Fitting a helical minibinder to the strands of HisH

A site built largely from beta strands poses a mixed chemical problem. Its exposed aromatic and aliphatic side chains invite hydrophobic packing, but among them lie polar side chains and backbone groups that need hydrogen-bond partners once water is displaced. Our target, the archaeal imidazole glycerol phosphate synthase subunit HisH, presents such a site to a 75-residue minibinder.

Target sequence: MITIVDYGTGNLRSVQKALQRYYSEVVVSNDAEHIRESKGLVLPGVGAFGDAIEELEQSRLFDLLKRIIPTKPTLGICLGMQLMLDRSEESPGVKGFGVVPGYVRKLVIKKSIRVPHTGWNHVTGVKEPYFSGFAYFNHAYYCDVVDKDIVTAFSLHGIRFCVIFKQETILGLQFHPEKSKTIGENILNYWVKQVNLA

Starting binder sequence: MKIKGVEFSDEEVKEMLEEMLRMRKELFEIHKDQIESGEIDINDPEDLKDLEENMIEQMIKIFIGVIDKFIYRKQ

Modelled complex:
């Protein structure tokens, strides 16, 4: 069973459908037992960092997820990638899971550069697992991780920023694989294979 | 040929150009799908302007990204 953790963010159905191409039992849930029993976890999301953390605390899932994310294959998508870090400029004073050391920072704005970063952009894979191609983005913040060796892909939008990080069983994607063509399909298939091997 | 202080053979430069052409083809297919779906209306002057600007911007990003990939591979 793969659990997509529901903490009150957007339309999770697209993520579920995209994963169901590769894995039969994909559930959307905020039930602690589903999270404990799962072979893989997905942290999806759009919206504010602080709102997601607040919902996780009210549902009593924050401490559980902080403990369990490092123990099994976990995929963080957009907001979910950012929640893995220590803190965010989007929500000062709010702590993330802290399972990936780093800071979520606002994209630096030049007058010719649009924020939020919305739409298709090129992704350059530079380390294993290599993923390059066009992906769909919608974000105003990015992950500034402490350990640069975990960054496997970059993109350029005013600055060069982390698009993919991989730390052991934790995989973070700044883009939306469920809205991306070839790169999205390839990385979801890759991640499901990691779940099956666990 | 030397790019950002890194020496590349003629074969490596050819590989870079081939990669850039493959990425350009992917970008073209994305824009084609957006036009076919109605996300982009080529009869709307603002949509056409945005498409043209995005094509130029993305071609620059492809060039930079492919070069960075090949520099990374040599190190």
């Amino acid at each position: 069973m793969i659990t997509i953790v529901d903490y009150g963010t957007g339309n999770l159905r697209s993520v579920q459908k995209a994963l169901q191409r590769y894995y039969s039992e994909v559930v959307v849930s905020n039930d602690a037992e589903h999270i404990r029993e799962s072979k893989g976890l997905v942290l999806p999301g759009v919206g504010a960092f602080g709102d997601a953390i607040e919902e996780l605390e009210q549902s009593r899932l924050f401490d559980l997820l902080k403990r369990i994310i490092p123990t099994k294959p976990t995929l963080g998508i957009c907001l979910g990638m950012q929640l893995m870090l220590d803190r965010s400029e989007e929500s000062p004073g709010v702590k993330g899971f802290g399972v990936v050391p780093g800071y979520v920072r606002k994209l630096v704005i030049k007058k010719s550069i649009r924020v939020p970063h919305t739409g298709w952009n090129h992704v350059t894979g530079v380390k294993e697992p290599y993923f390059s191609g066009f992906a769909y983005f919608n974000h105003a913040y990015y992950c500034d991780v402490v350990d640069k060796d975990i960054v496997t892909a970059f993109s350029l939008h005013g600055i060069r920023f982390c698009v993919i990080f991989k730390q052991e069983t934790i995989l973070g994607l700044q883009f939306h694989p469920e809205k991306s063509k070839t790169i999205g399909e390839n990385i979801l298939n890759y991640w499901v294979k990691q779940v099956n091997l666990a | 040929m030397k790019i950002k202080g890194v020496e590349f053979s003629d074969e490596e430069v050819k590989e870079m150009l081939e990669e850039m052409l493959r990425m350009r083809k992917e970008l073209f297919e994305i824009h084609k799908d957006q036009i076919e779906s109605g996300e982009i209306d080529i009869n709307d002057p603002e949509d056409l302007k945005d498409l043209e600007e995005n094509m130029i911007e993305q071609m620059i990003k492809i060039f930079i990204g492919v070069i960075d990939k090949f520099i990374y591979r040599k190190q």

All structures here are computed predictions, and each outcome comes from scoring the modelled interface, with no experiment to confirm it.

The starting binder meets the target with two helices. From helix 1, M23, E26, L27 and I30 cover a patch formed by the target's W120, H122, G133 and F134, while D33 pairs with target K181. From helix 2, Q58 and I62 join that patch, K61 and I64 meet target L156, D68 pairs with target R160, and Y72 rests on a target loop. Each mutant is made from, and compared with, the best design so far, which we call the parent. Substitutions are always in the binder.

1. Changing Q to H at position 58, K to T at 61, I to M at 64 and Y to D at 72 gives a poorer predicted binder, and the parent stays. All four lie in helix 2. In the parent, Q58 hydrogen-bonds to target N121 and touches F134, K61 bonds to the backbone of target L156, I64 packs against that leucine, and Y72 lies on target V126 and K127. The mutant cannot be placed reliably on the target, so its contacts are unknown and no single substitution can be blamed.

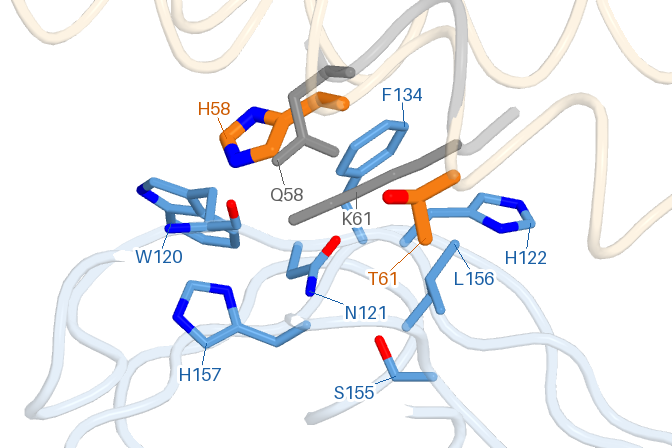
Q to H at position 58 and K to T at 61, overlaid on the parent's pose, with old side chains gray, new ones orange, and target residues including N121, F134 and L156 blue. Only one of the repeated predictions is pictured each time, with dashes for its possible hydrogen bonds; the description keeps to bonds found in a majority of the models.

2. The mutant with K to R at position 61 and Y to K at 72 is inferior by the score and is dropped. Arginine keeps the positive charge but has a broader tip than the lysine that bonds to target L156. Lysine at 72 removes the ring that rests on target V126 and may put a positive charge near target K127. Either could matter, but there is no dependable model of this complex to tell us.

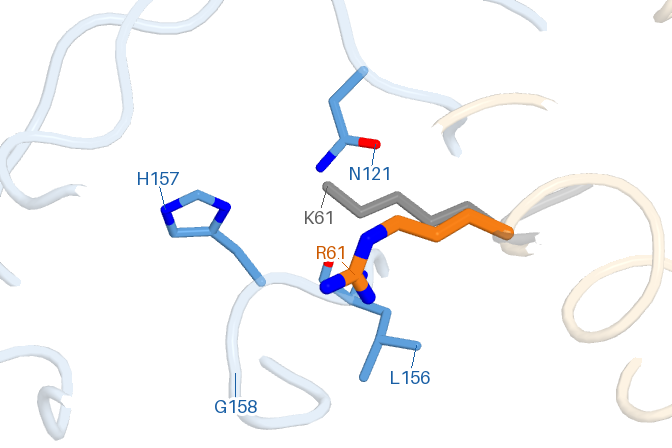
K to R at position 61, overlaid on the parent's pose, near target N121, L156, H157 and G158.

3. E to P at position 26 together with K to L at 61 is predicted to be deleterious, and neither is kept. Both original side chains hydrogen-bond to the target's backbone, E26 at F134 and K61 at L156. Neither new side chain can do so, and proline also tends to disrupt a helix. These are plausible causes only, since the mutant's binding mode is uncertain.

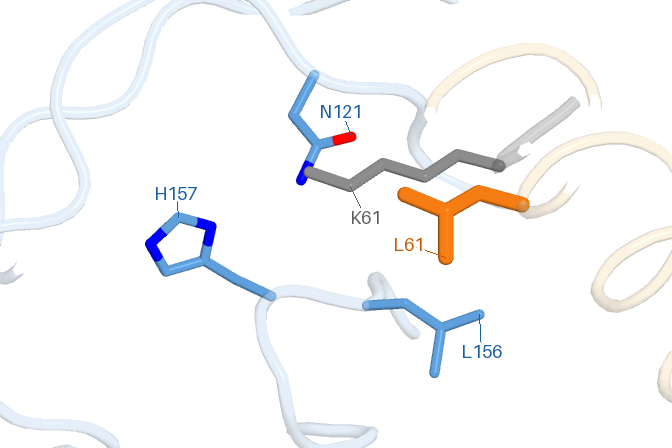
K to L at position 61, beside target N121, L156 and H157.

4. The substitution of E to D at position 36 is predicted to be neutral, so the parent is retained. Neither acid makes a lasting contact with the target from this helix 1 position. Elsewhere, the salt bridge between binder D68 and target R160 disappears without evident cost, which suggests that this ion pair contributes little.

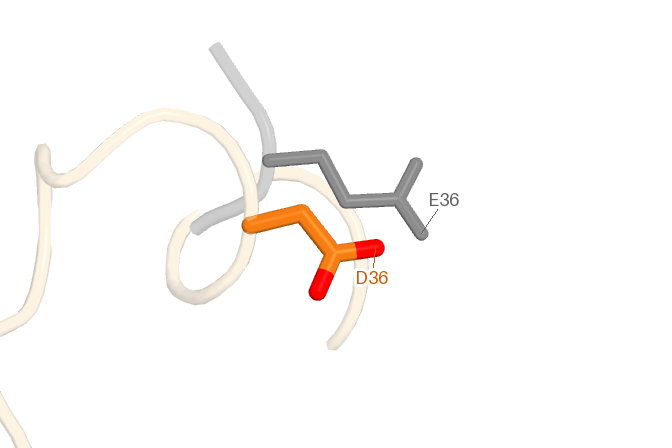
E to D at position 36, with no target residue near enough to show.

5. Pairing K to R at position 61 with Y to H at 72 yields a poorer predicted binder, which is set aside. Histidine offers a smaller, more polar ring than the tyrosine lying on target V126 and K127, but the prediction is too uncertain to show where it goes. Because this mutant shares R61 with mutant 2, arginine may be a poor fit near target L156. Both also lose Y72, however, so the two explanations remain entangled.

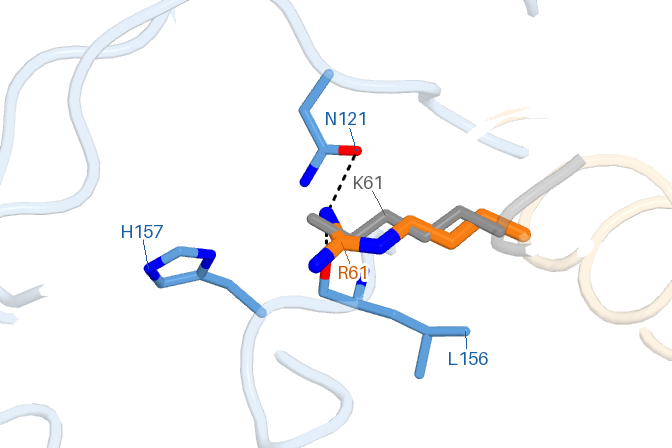
K to R at position 61, with target N121, L156 and H157.

6. A mutant carrying Q to F at position 34, D to Y at 50, Q to L at 58 and D to E at 68 is inferior by the score, leaving the parent in place. In the parent, Q34 only grazes target W120, D50 has no regular partner, and D68 makes the salt bridge that seems dispensable in mutant 4. Suspicion therefore falls on position 58, where leucine cannot reproduce the hydrogen bond to target N121. Without a trustworthy pose, this remains an inference.

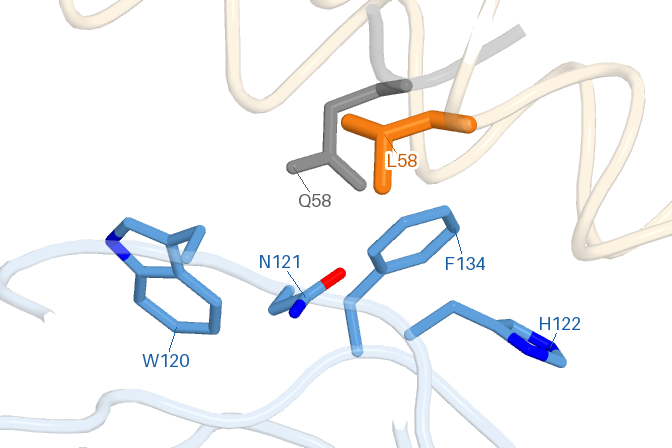
Q to L at position 58, among target W120, N121, H122 and F134.

7. I to M at position 30 plus I to E at 62 is predicted to be deleterious and is not carried forward. Both isoleucines pack against target F134, with I30 also reaching W120 and I62 reaching H122. The mutant finds no well-defined position on the target. Methionine is still hydrophobic, whereas glutamate would bring a charge into this aromatic patch, so the cost of stripping its water is a likely, though unisolated, cause.

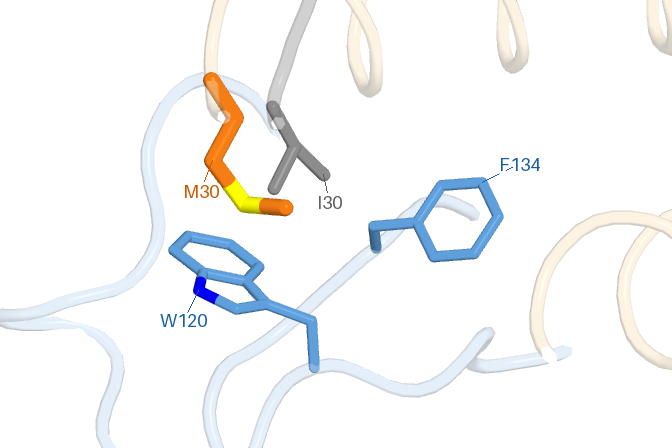
I to M at position 30, next to target W120 and F134.

8. With E to R at position 26 and K to T at 61, the design is a poorer predicted binder, and the parent stands. As in mutant 3, the side chains that bond to the backbone of target F134 and L156 are replaced together, and no reliable complex emerges. Arginine turns a hydrogen-bond acceptor into a donor, and threonine is probably too short to match lysine's reach.

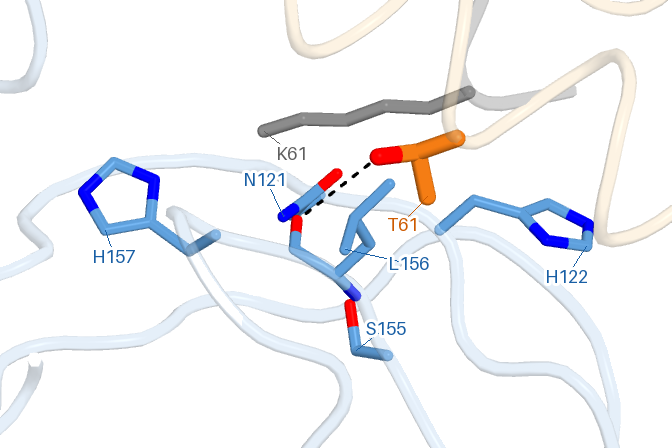
K to T at position 61, with target residues including N121, H122 and L156.

9. M to D at position 23 is far superior by the score, and this mutant becomes the parent. Methionine in this helix 1 position lies against target H122 and G133. Aspartate gives up the glycine contact, stays against H122 and adds a hydrogen bond to it. As the only substitution, it earns the credit. A likely reason is that a short carboxylate can accept a hydrogen bond from the histidine ring, satisfying a polar group that methionine merely covers.

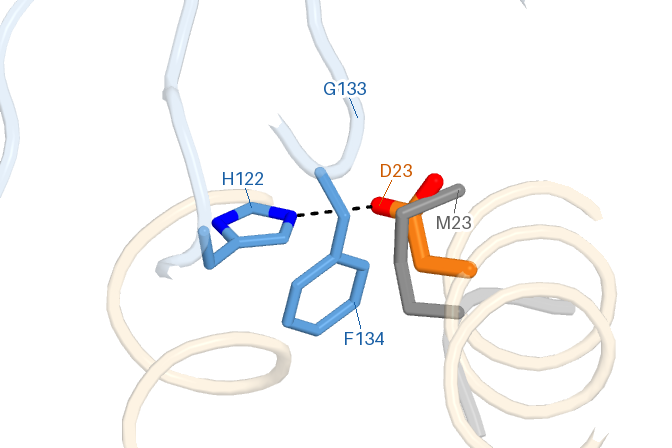
M to D at position 23, beside target H122, G133 and F134.

10. D to N at position 50 combined with K to R at 69 is predicted to be beneficial, and both pass into the new parent. Position 50 has no persistent target contact before or after. Further along helix 2, K69 only brushes the target between T124 and S132, whereas R69 settles against G125 and Y130. The flat guanidinium group suits packing on backbone and aromatic rings, making R69 the likelier contributor, although removing the charge at 50 may also count.

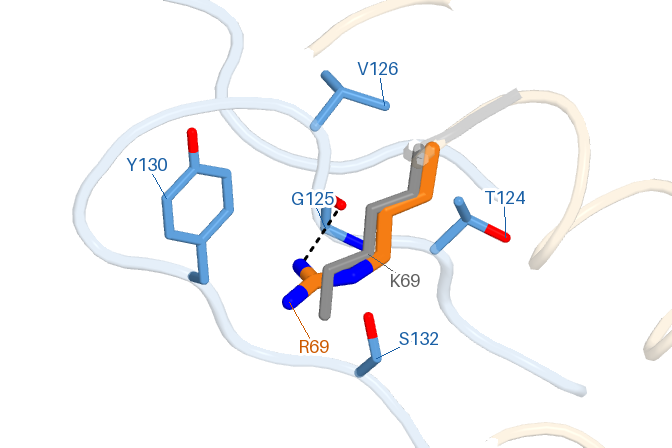
K to R at position 69, near target T124, G125, V126, Y130 and S132.

11. Substituting E to M at position 19, R to K at 22, K to D at 25 and N to D at 54 produces a better predicted binder, which takes over as parent. E19 lightly touches target S132 beforehand, and none of the new residues holds a steady target contact. The notable change is indirect: binder Q58 moves its hydrogen bond from target N121 to the backbone of W120. A small shift in seating may be involved, but the contacts do not explain the gain.

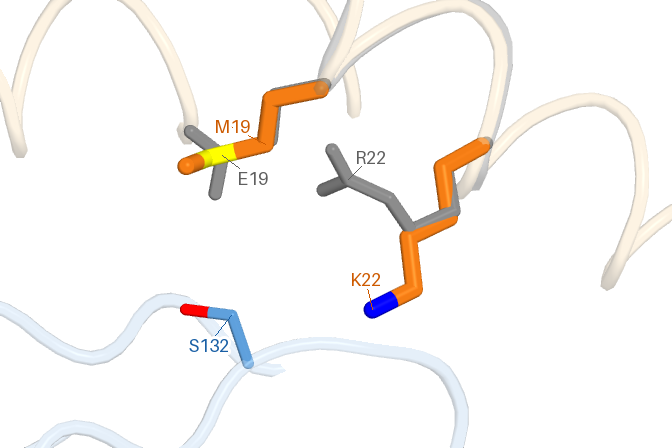
E to M at position 19 and R to K at 22, with target S132.

12. I to T at position 60 is about equivalent by the score and is not adopted. Although it adjoins K61 in helix 2, neither residue at 60 engages the target consistently. Successive side chains in a helix point about 100 degrees apart, so sequence neighbours can have very different roles.

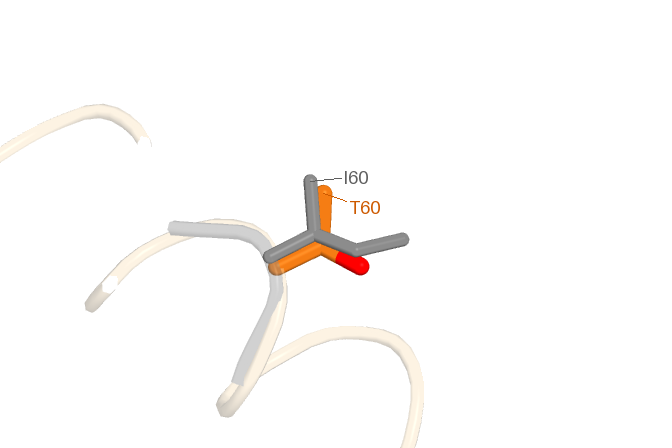
I to T at position 60, with no target residue within drawing range.

13. The combination of L to F at position 27 and G to Y at 65 is predicted to be strongly deleterious and is discarded. In the parent, L27 packs against target F134, and G65 just skims target H122 and T124. A glycine that already touches the target probably leaves little room for tyrosine, and phenylalanine at 27 could crowd F134. Steric interference is a reasonable guess, as the mutant cannot be positioned with confidence.

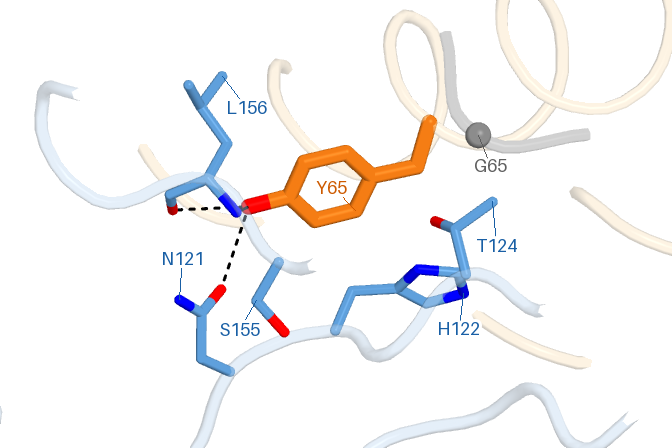
G to Y at position 65, with target residues including H122, T124 and L156.

14. D to W at position 23 with Y to E at 72 makes a much poorer predicted binder, so the parent is kept. Tryptophan still hydrogen-bonds to target H122 and spreads onto S132 and G133. Glutamate loses tyrosine's packing against target V126 and only grazes V126 and K127. Position 23 may need aspartate's small size or charge beyond the hydrogen bond itself, or losing the ring at 72 may dominate. Broader contact at one position does not ensure a better design.

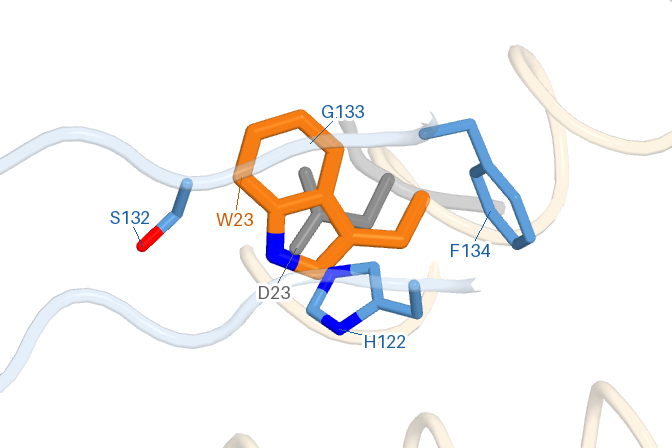
D to W at position 23, beside target H122, S132, G133 and F134.

15. The mutant with K to G at position 61 and R to K at 69 is far inferior by the score and is rejected. Its placement on the target is unresolved. In this parent, K61 hydrogen-bonds to target N121 and the backbone of L156 while packing along that leucine, and R69 rests on target Y130. Glycine removes the side chain at 61 and may loosen the helix. Since mutant 9 fares well with lysine at 69, position 61 is the likelier source of so large a loss.

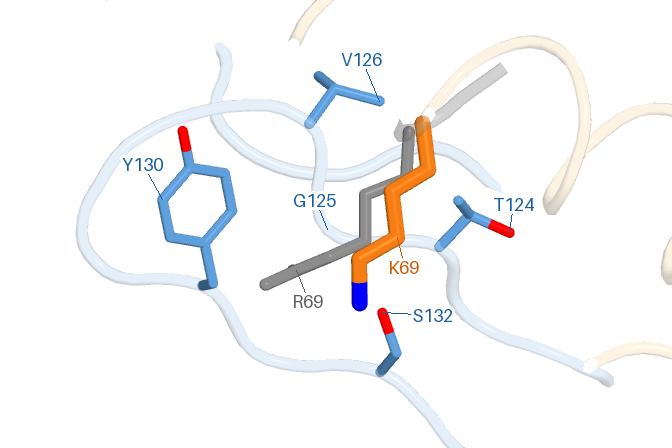
R to K at position 69, near target T124, G125, V126, Y130 and S132.

The best design overall is mutant 11, a far better predicted binder than the start, with a confidently modelled interface. It carries D23 from mutant 9, N50 and R69 from mutant 10, and its own M19, K22, D25 and D54.

Final binder sequence: MKIKGVEFSDEEVKEMLEMMLKDRDELFEIHKDQIESGEIDINDPEDLKNLEEDMIEQMIKIFIGVIDRFIYRKQ

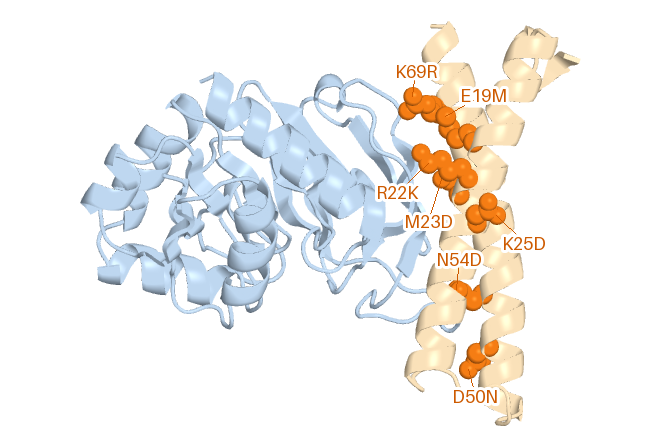
The final complex, with the target pale blue, the binder pale orange and side chains that differ from the start shown as orange spheres.

For this target, the predictions favor a hydrophobic centre bordered by well-placed polar groups. Aliphatic side chains at binder positions 27, 30 and 62 cover target F134 and its neighbours, and I64 meets target L156. The best-supported preference is aspartate at 23, facing target H122. Binder E26, Q58 and K61 supply long polar side chains that reach the target's backbone at F134, W120 and L156, respectively. At the margins, D33 pairs with target K181, arginine at 69 lies on Y130, and tyrosine at 72 on V126.

The predictions argue against charge at 62, added bulk at 27 and 65, and replacing E26, Q58, K61 or Y72, although each warning comes from substitutions made in combination. Positions 36 and 60, which lack steady target contacts, tolerate the substitutions tried but offer no predicted gain.